The target is an FF domain-containing protein from Pentapetalae, and the sequence shown may be one domain of it.

Target sequence: MTDSRIHCGLLPLKKAAEEKAQARRDAASASFKSMLKEQGDITFNSRWSKVKESLRDDLRYKSMKHEDREFLFNEYISELKAAEHAAERETRAKRDEQEKLW

Starting nanobody: EVQLVESGGGLVQPGGSLRLSCAASGVTFGNNLMGWFRQAPGKGREFVATHLSYKGRSRTNYADSVKGRFTISRDNAGNSVYLQMNSLRAEDTAVYYCLFLPYGPNGRPSDYVYWGQGTQVTVSS

Structure prediction before any mutation:
């Protein structure tokens, strides 16, 4: 009879705990982004100082670290700006091509 | 003034890989978003991947359709961004556009988004 468990020690448990903690942070970030998307009135011109006032009681807001909230908000509005600008370029390109055909 | 120079597009077989590059010139260091959108024939320009650099931190974001296959990376010194595209599929066929969105001194994104001219990626057997 052999007992081989002991010296595998704490390293696998620490790695598993770190992976679980990272999964929780990733889920919290995804939930925060979903909360922002659910707001129908956030645009690339929105200011964090104003938007956060209406979100303060939401559990998805509360589950984020303070320093990460503004960062994720800026990521979101930057992506909105890029998407809006992409749509404007497509619309302008179609108009210009049509004018060439007259 | 600001110029984005894209490279790395081409024709590749399904399951293959390509690496796109985009270098921004005429810009200063600071907070900014860089990334990639793509446009397939008959469709609108769609989000692929972004890298935000803001207040000494960075974060990447990906469209669901490319997660696990594409990796965005950044050369901090050169204001260059790269897109490593693995396990390519026919539906990845598109013109890929690099973007650059600087932040202003007030800590907010600029009103202007800079785009490259695009590089064609074609995935076909």
């Amino acid at each position: 009879m052999t007992d081989s468990r002991i010296h595998c020690g704490l390293l696998p448990l620490k790695k598993a705990a770190e992976e679980k903690a990272q999964a929780r942070r990733d889920a919290a970030s995804a939930s925060f982004k979903s909360m922002l998307k659910e707001q129908g009135d956030i645009t690339f011109n929105s200011r964090w100082s104003k938007v956060k006032e209406s979100l303060r009681d939401d559990l998805r807001y509360k589950s984020m670290k303070h320093e990460d909230r503004e960062f994720l908000f800026n990521e979101y509005i930057s992506e909105l700006k890029a998407a809006e600008h992409a749509a404007e370029r497509e619309t302008r390109a179609k108009r210009d091509e049509q004018e060439k055909l007259w | 003034e600001v110029q984005l120079v894209e490279s790395g597009g081409g024709l590749v077989q399904p399951g293959g890989s390509l690496r796109l590059s985009c270098a921004a010139s005429g810009v200063t260091f600071g907070n900014n978003l860089m990334g990639w959108f793509r446009q397939a024939p008959g469709k609108g320009r769609e989000f692929v991947a972004t890298h935000l650099s803001y207040k000494g931190r960075s974060r990447t974001n990906y469209a669901d359709s490319v997660k696990g296959r594409f990796t965005i990376s950044r050369d901090n010194a050169g204001n260059s961004v790269y897109l490593q595209m693995n396990s390519l599929r026919a539906e990845d066929t598109a013109v890929y556009y690099c973007l650059f969105l600087p932040y202003g001194p007030n800590g907010r994104p600029s009103d202007y988004v800079y785009w490259g001219q695009g590089t064609q990626v074609t995935v076909s057997s």

The structures and the effects on binding described here are all computed: they are presumably sensible guesses from a structure prediction model, and nothing has been measured. Residues are numbered sequentially along each chain.

### Trial 1: Leu101 and Val113

Q: The starting nanobody is the first reference. Two CDR3 substitutions are made together, Leu101→Tyr and Val113→Tyr. In the reference, Leu101 rests against the target's Ser78 and Lys81, while Val113 sits against the target's Lys81 and His85. Can this stretch take two aromatic rings?

A: The modelled interaction gets much weaker, and the reference stays as it is. The model no longer settles on a placement for either tyrosine. Two bulky side chains replacing compact ones may simply not fit, but the pair can't be separated.

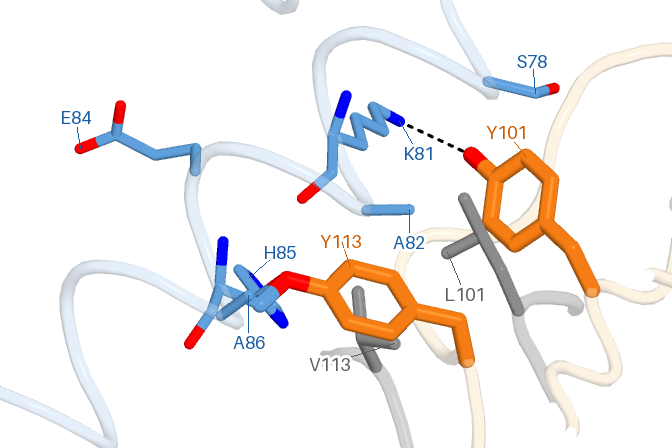
Leu101→Tyr and Val113→Tyr near the target's Ser78, Lys81, Ala82 and His85, with the old side chains in gray, the new ones in orange and the target's residues in blue. Dashes in these pictures mark polar contacts in a single prediction; some don't hold up in repeat predictions, and the text doesn't count them.

### Trial 2: Ser58 and Asp111

Q: This mutant combines Ser58→His in CDR2 with Asp111→Ser in CDR3. Ser58 only grazes the target's Phe71. Asp111 uses its backbone to hydrogen-bond the target's Lys81. Do these small changes matter?

A: Predicted binding is greatly reduced, so the reference is kept. Neither new residue has a dependable position in the model. The old contacts don't explain so large a drop, since Ser58 did little and a backbone bond doesn't obviously depend on the side chain.

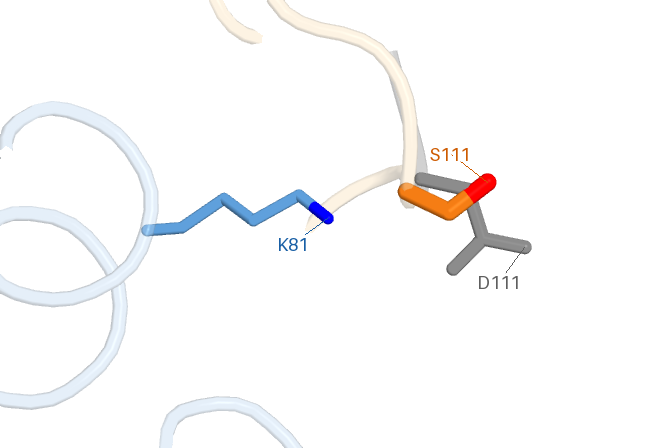
Asp111→Ser beside the target's Lys81, with the mutant laid onto the earlier design's pose.

### Trial 3: Leu33 and Arg57

Q: Here Leu33→Phe in CDR1 joins Arg57→Ser in CDR2. Leu33 lies against the target's Ser78. Arg57 forms a salt bridge with the target's Asp68 and also covers Phe71. What happens when one side chain grows and the other loses its charge?

A: The predicted effect is positive, and both substitutions carry forward into a new reference. Phe33 now reaches the target's Glu79 as well as Ser78, while Ser57 keeps contact with Phe71 but gives up the salt bridge. Elsewhere, the binder's Asp111 gains a salt bridge with the target's Lys81. The larger surface of Phe33 is a plausible source of the gain, though the two substitutions are not tested apart.

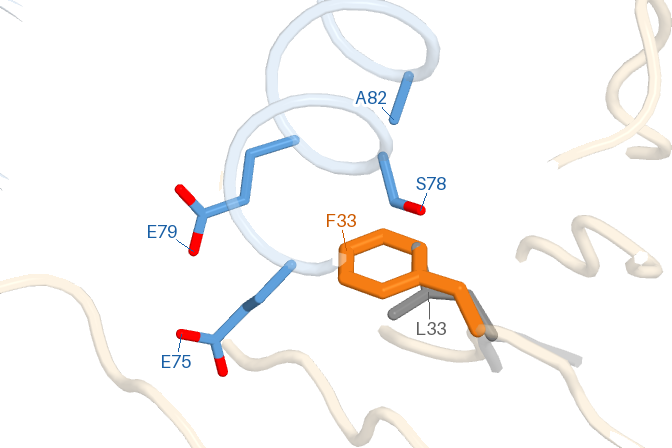
Leu33→Phe near the target's Glu75, Ser78, Glu79 and Ala82.

### Trial 4: Phe33 and Tyr103

Q: The next mutant pairs Phe33→Tyr with Tyr103→Leu in CDR3. Phe33 touches the target's Ser78 and Glu79. Tyr103 packs against Asn74, hydrogen-bonds that residue's backbone, and makes another hydrogen bond to Ser78. Is a hydroxyl group more useful at 33 or at 103?

A: The modelled interaction becomes far weaker, and the reference does not change. Tyr33 holds the same two contacts as Phe33, but Leu103 is left with only a slight touch on Ser78. Leucine has no polar group in its side chain to replace the lost hydrogen bonds, which probably contributes. Nearby, the binder's Tyr54 also loses its hydrogen bonds to the target's Glu70 and Asn74.

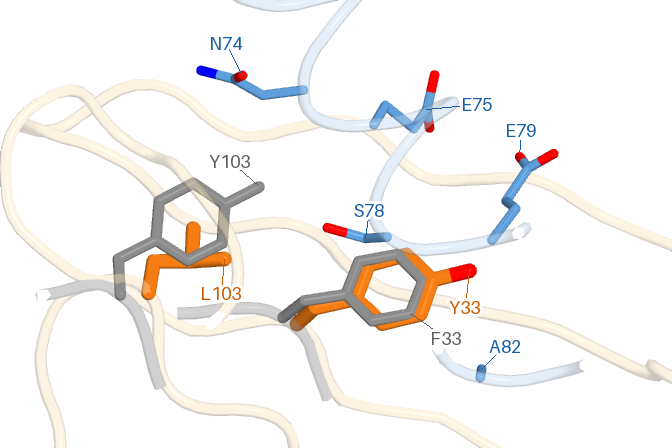
Phe33→Tyr and Tyr103→Leu near the target's Asn74, Glu75, Ser78 and Glu79.

### Trial 5: Asn106 and Arg108

Q: Two more CDR3 positions change together: Asn106→Asp and Arg108→Tyr. Asn106 has no steady contact with the target. Arg108 packs against the target's Arg47, even though both carry positive charge. Does removing that like charge help?

A: Predicted binding is about the same, so the reference stays. Tyr108 still packs on Arg47, and Asp106 just brushes it. The binder's Val113 loses its contact with Lys81. Removing the repulsion might be expected to help, but any benefit is either small or offset elsewhere.

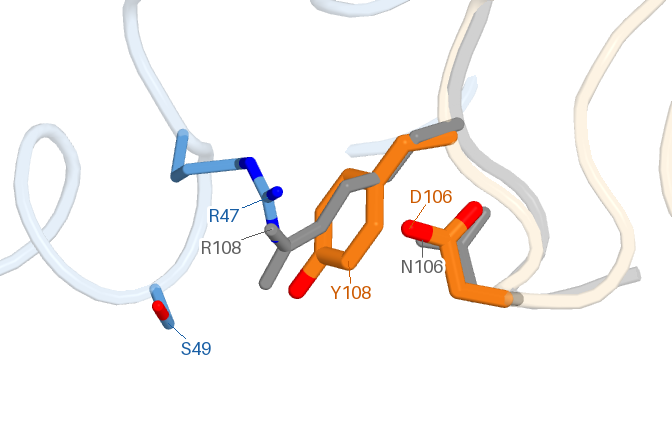
Arg108→Tyr and Asn106→Asp near the target's Arg47 and Ser49.

### Trial 6: Thr50 and Arg59

Q: In CDR2, Thr50→Asn is combined with Arg59→Tyr. Thr50 has only a light contact with the target's Glu79. Arg59 does much more: it packs on Phe71, Leu72 and Glu75 and forms a salt bridge with Glu75, despite having the target's Lys33 nearby. Can an aromatic ring take over that work?

A: Predicted binding falls sharply, and the reference is retained. The model finds no reliable arrangement for either new residue. Tyrosine cannot supply arginine's positive charge for Glu75, a likely part of the problem, although Thr50→Asn may also contribute.

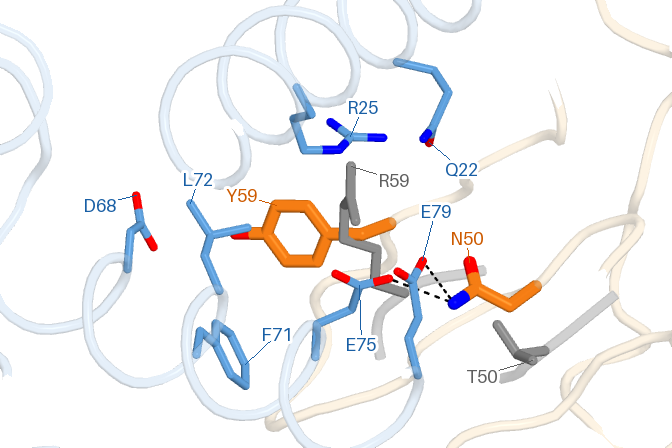
Arg59→Tyr and Thr50→Asn near the target's Asp68, Phe71, Leu72, Glu75 and Glu79.

### Trial 7: Lys55 and Asp111

Q: This mutant carries Lys55→Arg in CDR2 and Asp111→Asn in CDR3. In the reference, each old residue makes a salt bridge, Lys55 with the target's Glu70 and Asp111 with the target's Lys81. One substitution keeps its charge and the other removes it. Does the interface tolerate both?

A: The modelled interaction gets weaker, leaving the reference in place. Arg55 barely meets Glu70, even though its charge is suitable. Asn111 hydrogen-bonds Lys81 and adds a backbone hydrogen bond to the target's His85, but being neutral it cannot restore the salt bridge. Weakened charge pairing at both sites may explain the decline.

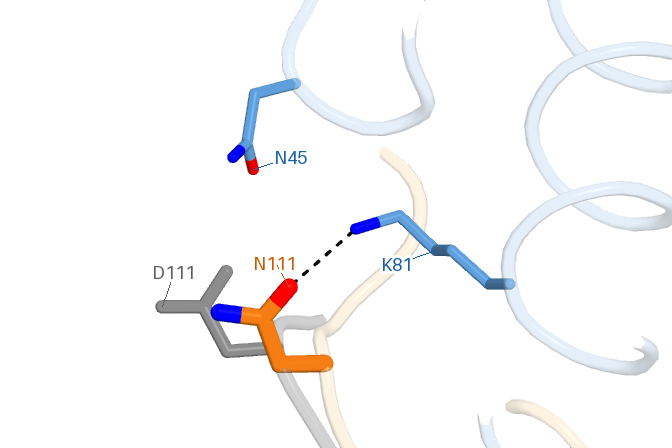
Asp111→Asn near the target's Asn45 and Lys81.

### Trial 8: Ser58 and Leu99

Q: Ser58→Ala now accompanies Leu99→Trp in CDR3. Ser58 has a faint contact with the target's Phe71, and Leu99 packs on the target's Ala82. Would a much larger side chain cover more of the surface around that small alanine?

A: The predicted effect is strongly negative, and the reference stands. Neither Ala58 nor Trp99 is placed with confidence. Tryptophan is far bulkier than leucine, so crowding is a reasonable suspicion, but the trial does not isolate it from the change at 58.

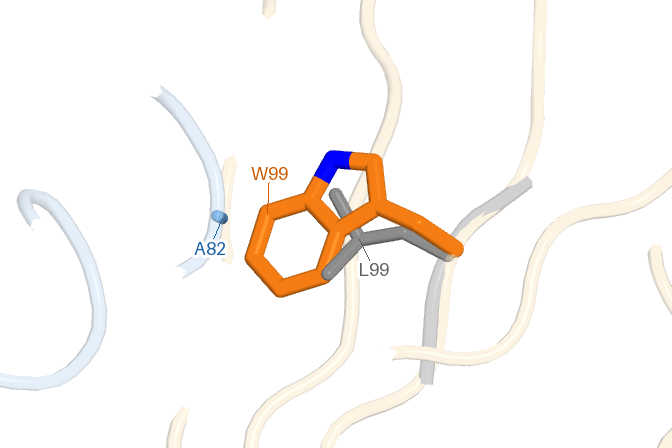
Leu99→Trp beside the target's Ala82.

### Trial 9: Ser57 and Asp111

Q: Ser57→Arg returns the starting residue to CDR2, while Asp111→Tyr puts an aromatic ring in CDR3. Ser57 packs on the target's Phe71, and Asp111 has a salt bridge with the target's Lys81. One charge arrives as another leaves. Which way does the balance tip?

A: Predicted binding is improved, and both substitutions enter the reference, which still carries Phe33. Arg57 regains its salt bridge with the target's Asp68 and keeps its contact with Phe71. Tyr111 gives up the salt bridge but makes a backbone hydrogen bond to Lys81. The binder's Arg108 also gains hydrogen bonds to the backbones of Phe44 and Ser46. The restored charge pair at 57 is a likely contributor, but Tyr111 may matter too.

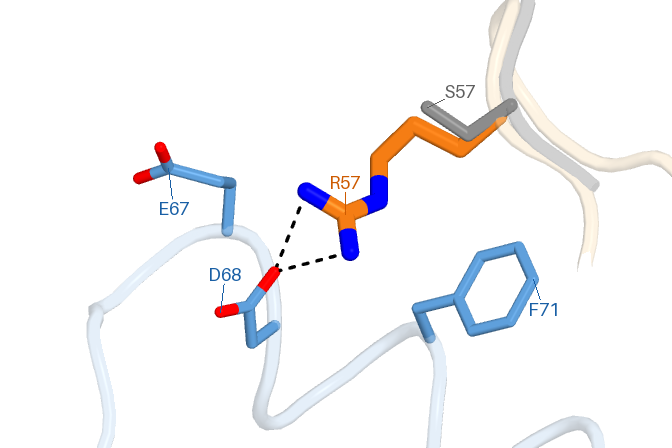
Ser57→Arg near the target's Glu67, Asp68 and Phe71.

### Trial 10: Phe33 and Val113

Q: Phe33→Gly is tried with Val113→Ile. Phe33 packs on the target's Ser78 and Glu79, and Val113 packs on Lys81 and His85. One side chain disappears while the other grows slightly. How sensitive are these sites?

A: The modelled interaction is much weaker, so the reference is unchanged. The model has no trustworthy placement for either residue. Glycine has no side chain with which to replace phenylalanine's contacts, which probably hurts, though the effect of isoleucine remains unresolved.

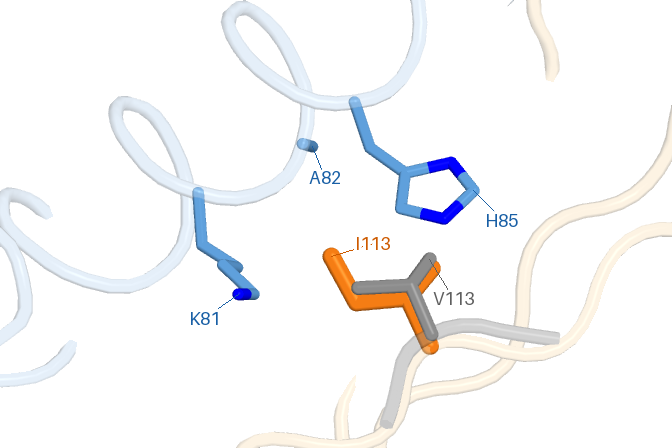
Val113→Ile near the target's Lys81, Ala82 and His85, with the mutant laid onto the earlier design's pose.

### Trial 11: Ser58 and Tyr103

Q: Ser58→Gln lengthens a CDR2 side chain that only skims the target's Phe71. Alongside it, Tyr103→Ser shortens the residue that packs on Asn74 and hydrogen-bonds both that residue's backbone and Ser78. Can serine's own hydroxyl do the job?

A: Predicted binding drops a great deal, and the reference remains. Gln58 still only skims Phe71, while Ser103 has no steady contact with the target. Serine is polar but much smaller than tyrosine, so lost reach is a likely reason.

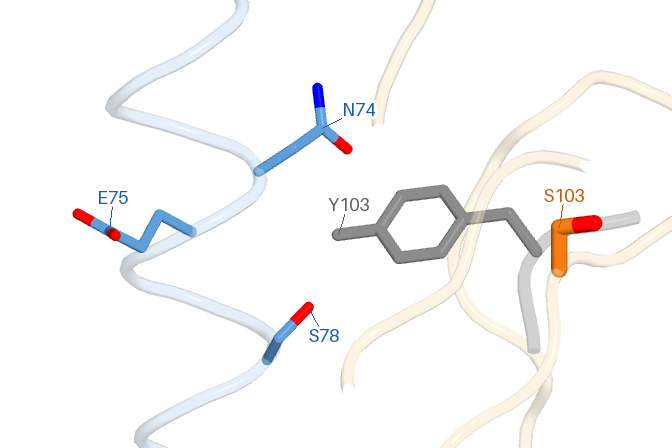
Tyr103→Ser near the target's Asn74, Glu75 and Ser78.

### Trial 12: Leu52 and Arg59

Q: Two conservative CDR2 substitutions are paired, Leu52→Val and Arg59→Lys. Leu52 packs on the target's Phe71, Asn74 and Glu75. Arg59 packs on Phe71, Leu72 and Glu75 and has its salt bridge with Glu75. Is similar chemistry good enough?

A: The predicted effect is negative, and the reference is kept. Lys59 preserves all of Arg59's listed contacts, including the salt bridge. Val52 no longer touches Asn74, in keeping with its smaller side chain. That may account for some of the loss, but the trial cannot clear Lys59.

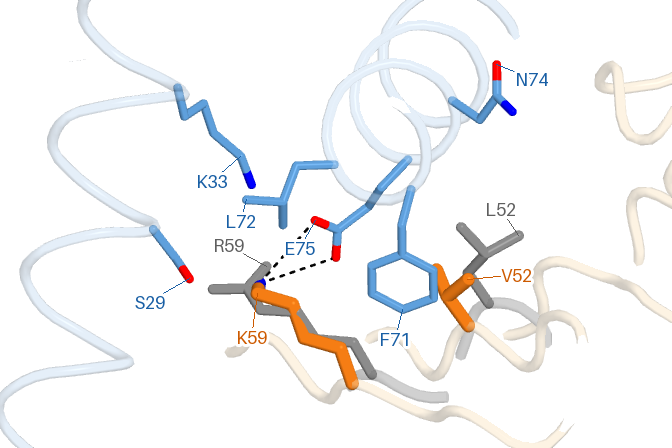
Arg59→Lys and Leu52→Val near the target's Lys33, Phe71, Leu72, Asn74 and Glu75.

### Trial 13: Arg57 and Tyr111

Q: Arg57→His and Tyr111→Gln revisit two recently changed sites. Arg57 has a salt bridge with the target's Asp68 and packs on Phe71. Tyr111 makes a backbone hydrogen bond to Lys81. What survives?

A: Predicted binding is far lower, and the reference holds. His57 still packs on Phe71 but lacks the salt bridge, and Gln111 keeps the backbone bond. Histidine is often uncharged, so weaker pairing with Asp68 may contribute. It is unlikely to be the whole story, because Ser57 also lacked that bridge in a mutant that improved.

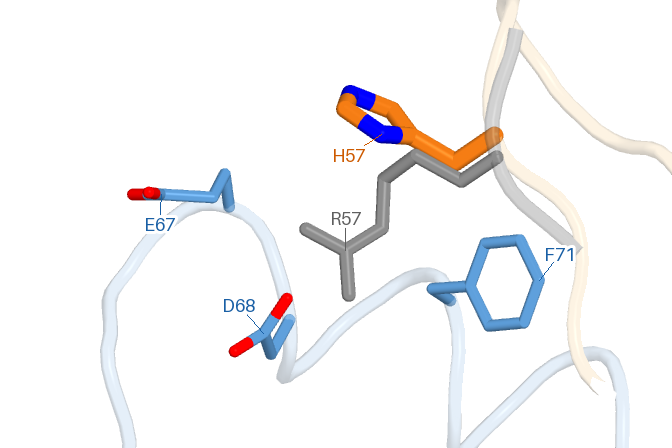
Arg57→His near the target's Glu67, Asp68 and Phe71.

### Trial 14: Arg59 and Leu101

Q: Arg59→Tyr returns, this time with Leu101→Gln. Arg59 provides the salt bridge to the target's Glu75 and packs on Phe71 and Leu72, while Leu101 packs on Ser78 and Lys81. Does tyrosine fare differently with a new partner?

A: The modelled interaction again becomes much weaker, with no change to the reference. Neither residue settles into a confident position. Losing arginine's charge fits this result and the earlier one with Tyr59, but exchanging greasy leucine for polar glutamine could also be costly.

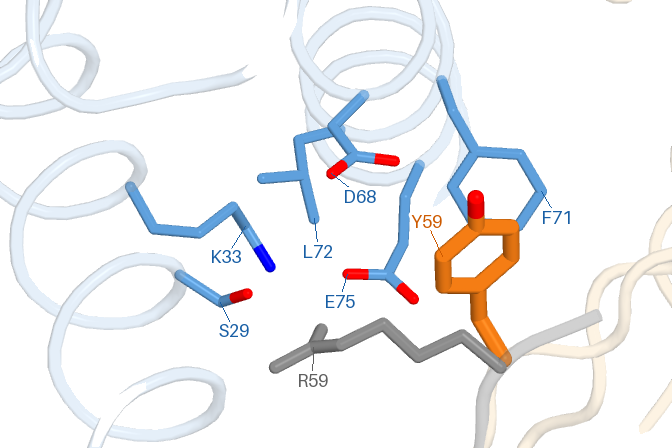
Arg59→Tyr near the target's Lys33, Asp68, Phe71, Leu72 and Glu75, with the mutant laid onto the earlier design's pose.

### Trial 15: Ser58 and Arg59

Q: Neighboring CDR2 residues change in this mutant: Ser58→Ile and Arg59→Asn. Ser58 lightly touches the target's Phe71. Arg59 packs on Phe71, Leu72 and Glu75, and pairs its charge with Glu75. Can a neutral polar residue stand in for arginine?

A: Predicted binding is reduced, and the reference stays put. Ile58 makes the same light contact as before. Asn59 hydrogen-bonds Glu75 and packs on it and Phe71, but loses Leu72 and the salt bridge. A shorter, uncharged side chain plausibly offers less here.

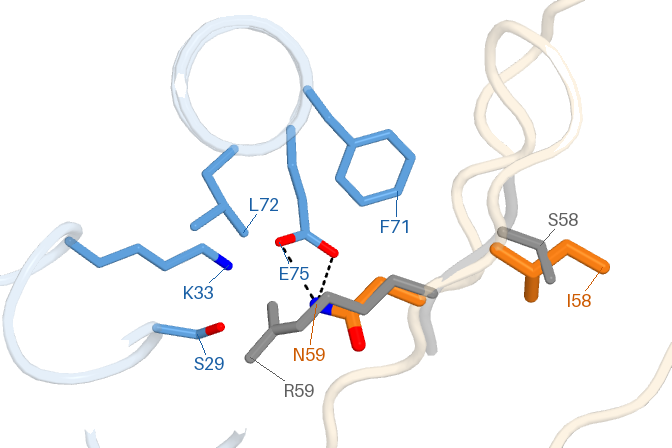
Arg59→Asn and Ser58→Ile near the target's Lys33, Phe71, Leu72 and Glu75.

### Trial 16: Tyr103 and Arg108

Q: Tyr103→Ser is now joined by Arg108→Met. Tyr103 packs on the target's Asn74 and hydrogen-bonds its backbone and Ser78. Arg108 packs on Arg47 and hydrogen-bonds the backbones of Phe44 and Ser46. Does the interface manage without these polar contacts?

A: The modelled interaction is far weaker, and the reference is not replaced. Ser103 makes no steady contact, and Met108 merely brushes Ser46 and Arg47. Methionine's side chain is poorly suited to hydrogen bonding, so polar contacts are probably lost at both sites.

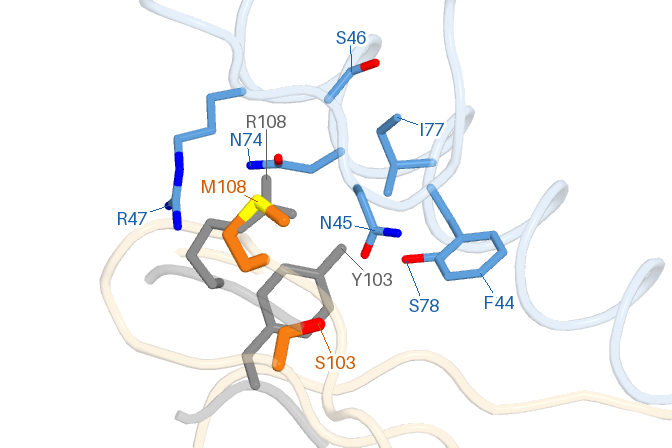
Arg108→Met and Tyr103→Ser near the target's Phe44, Ser46, Arg47, Asn74 and Ser78.

### What this target wants from a binder

The best design overall is the reference set in Trial 9. It differs from the starting nanobody by Leu33→Phe and Asp111→Tyr, with Arg57 back in place, and its predicted binding is far better than the start's. Confidence in its modelled interface is moderate.

Final sequence: EVQLVESGGGLVQPGGSLRLSCAASGVTFGNNFMGWFRQAPGKGREFVATHLSYKGRSRTNYADSVKGRFTISRDNAGNSVYLQMNSLRAEDTAVYYCLFLPYGPNGRPSYYVYWGQGTQVTVSS

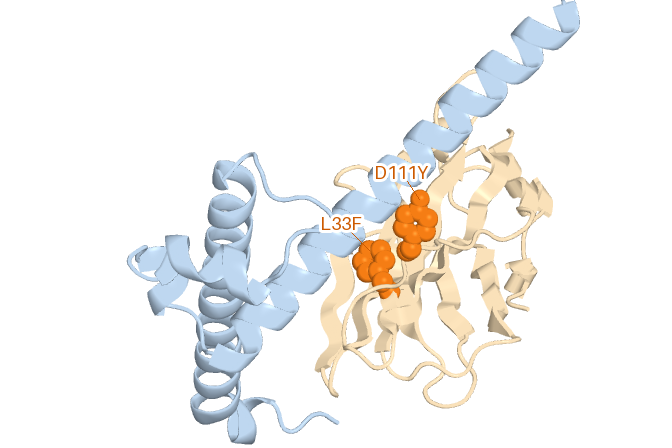
The whole final complex, with the target in pale blue, the binder in pale orange and the side chains that differ from the start as orange spheres.

The predictions favor a binder that lays compact greasy side chains along the target's helical surface and places polar or charged groups at its edges. Leu52 covers Phe71, Asn74 and Glu75, while Leu99, Leu101 and Val113 sit around Ser78, Lys81, Ala82 and His85. Every replacement tried at these four positions accompanies a loss, so keeping them is the safer choice, even though none is tested alone.

At 33, a large aromatic residue looks best. Phenylalanine arrives with an improvement, and glycine with a steep loss. Tyrosine keeps the contacts, but its trial also removes Tyr103. Position 103 itself seems to need tyrosine's combination of size and polarity, since leucine and serine both lose most or all of its contacts in mutants that fare much worse.

Positive charge suits the acidic residues Asp68 and Glu75. Arginine at 59 is favored over tyrosine, asparagine and, less certainly, lysine. Arginine at 57 belongs to the best design, but serine's earlier success shows that its salt bridge is not essential in every context. At 108, arginine and tyrosine look similar, while methionine appears in a much weaker mutant.

Position 111 is harder to read. Tyrosine is present in the best design, yet its backbone bond to Lys81 also survives with glutamine in a much weaker mutant, so that bond alone does not explain the preference. Ser58 barely meets the target, but all four of its replacements appear in weaker mutants, for reasons the contacts don't reveal.

The predictions therefore advise against oversized rings at 99, 101 and 113, loss of charge at 59, and small or purely greasy side chains at 103.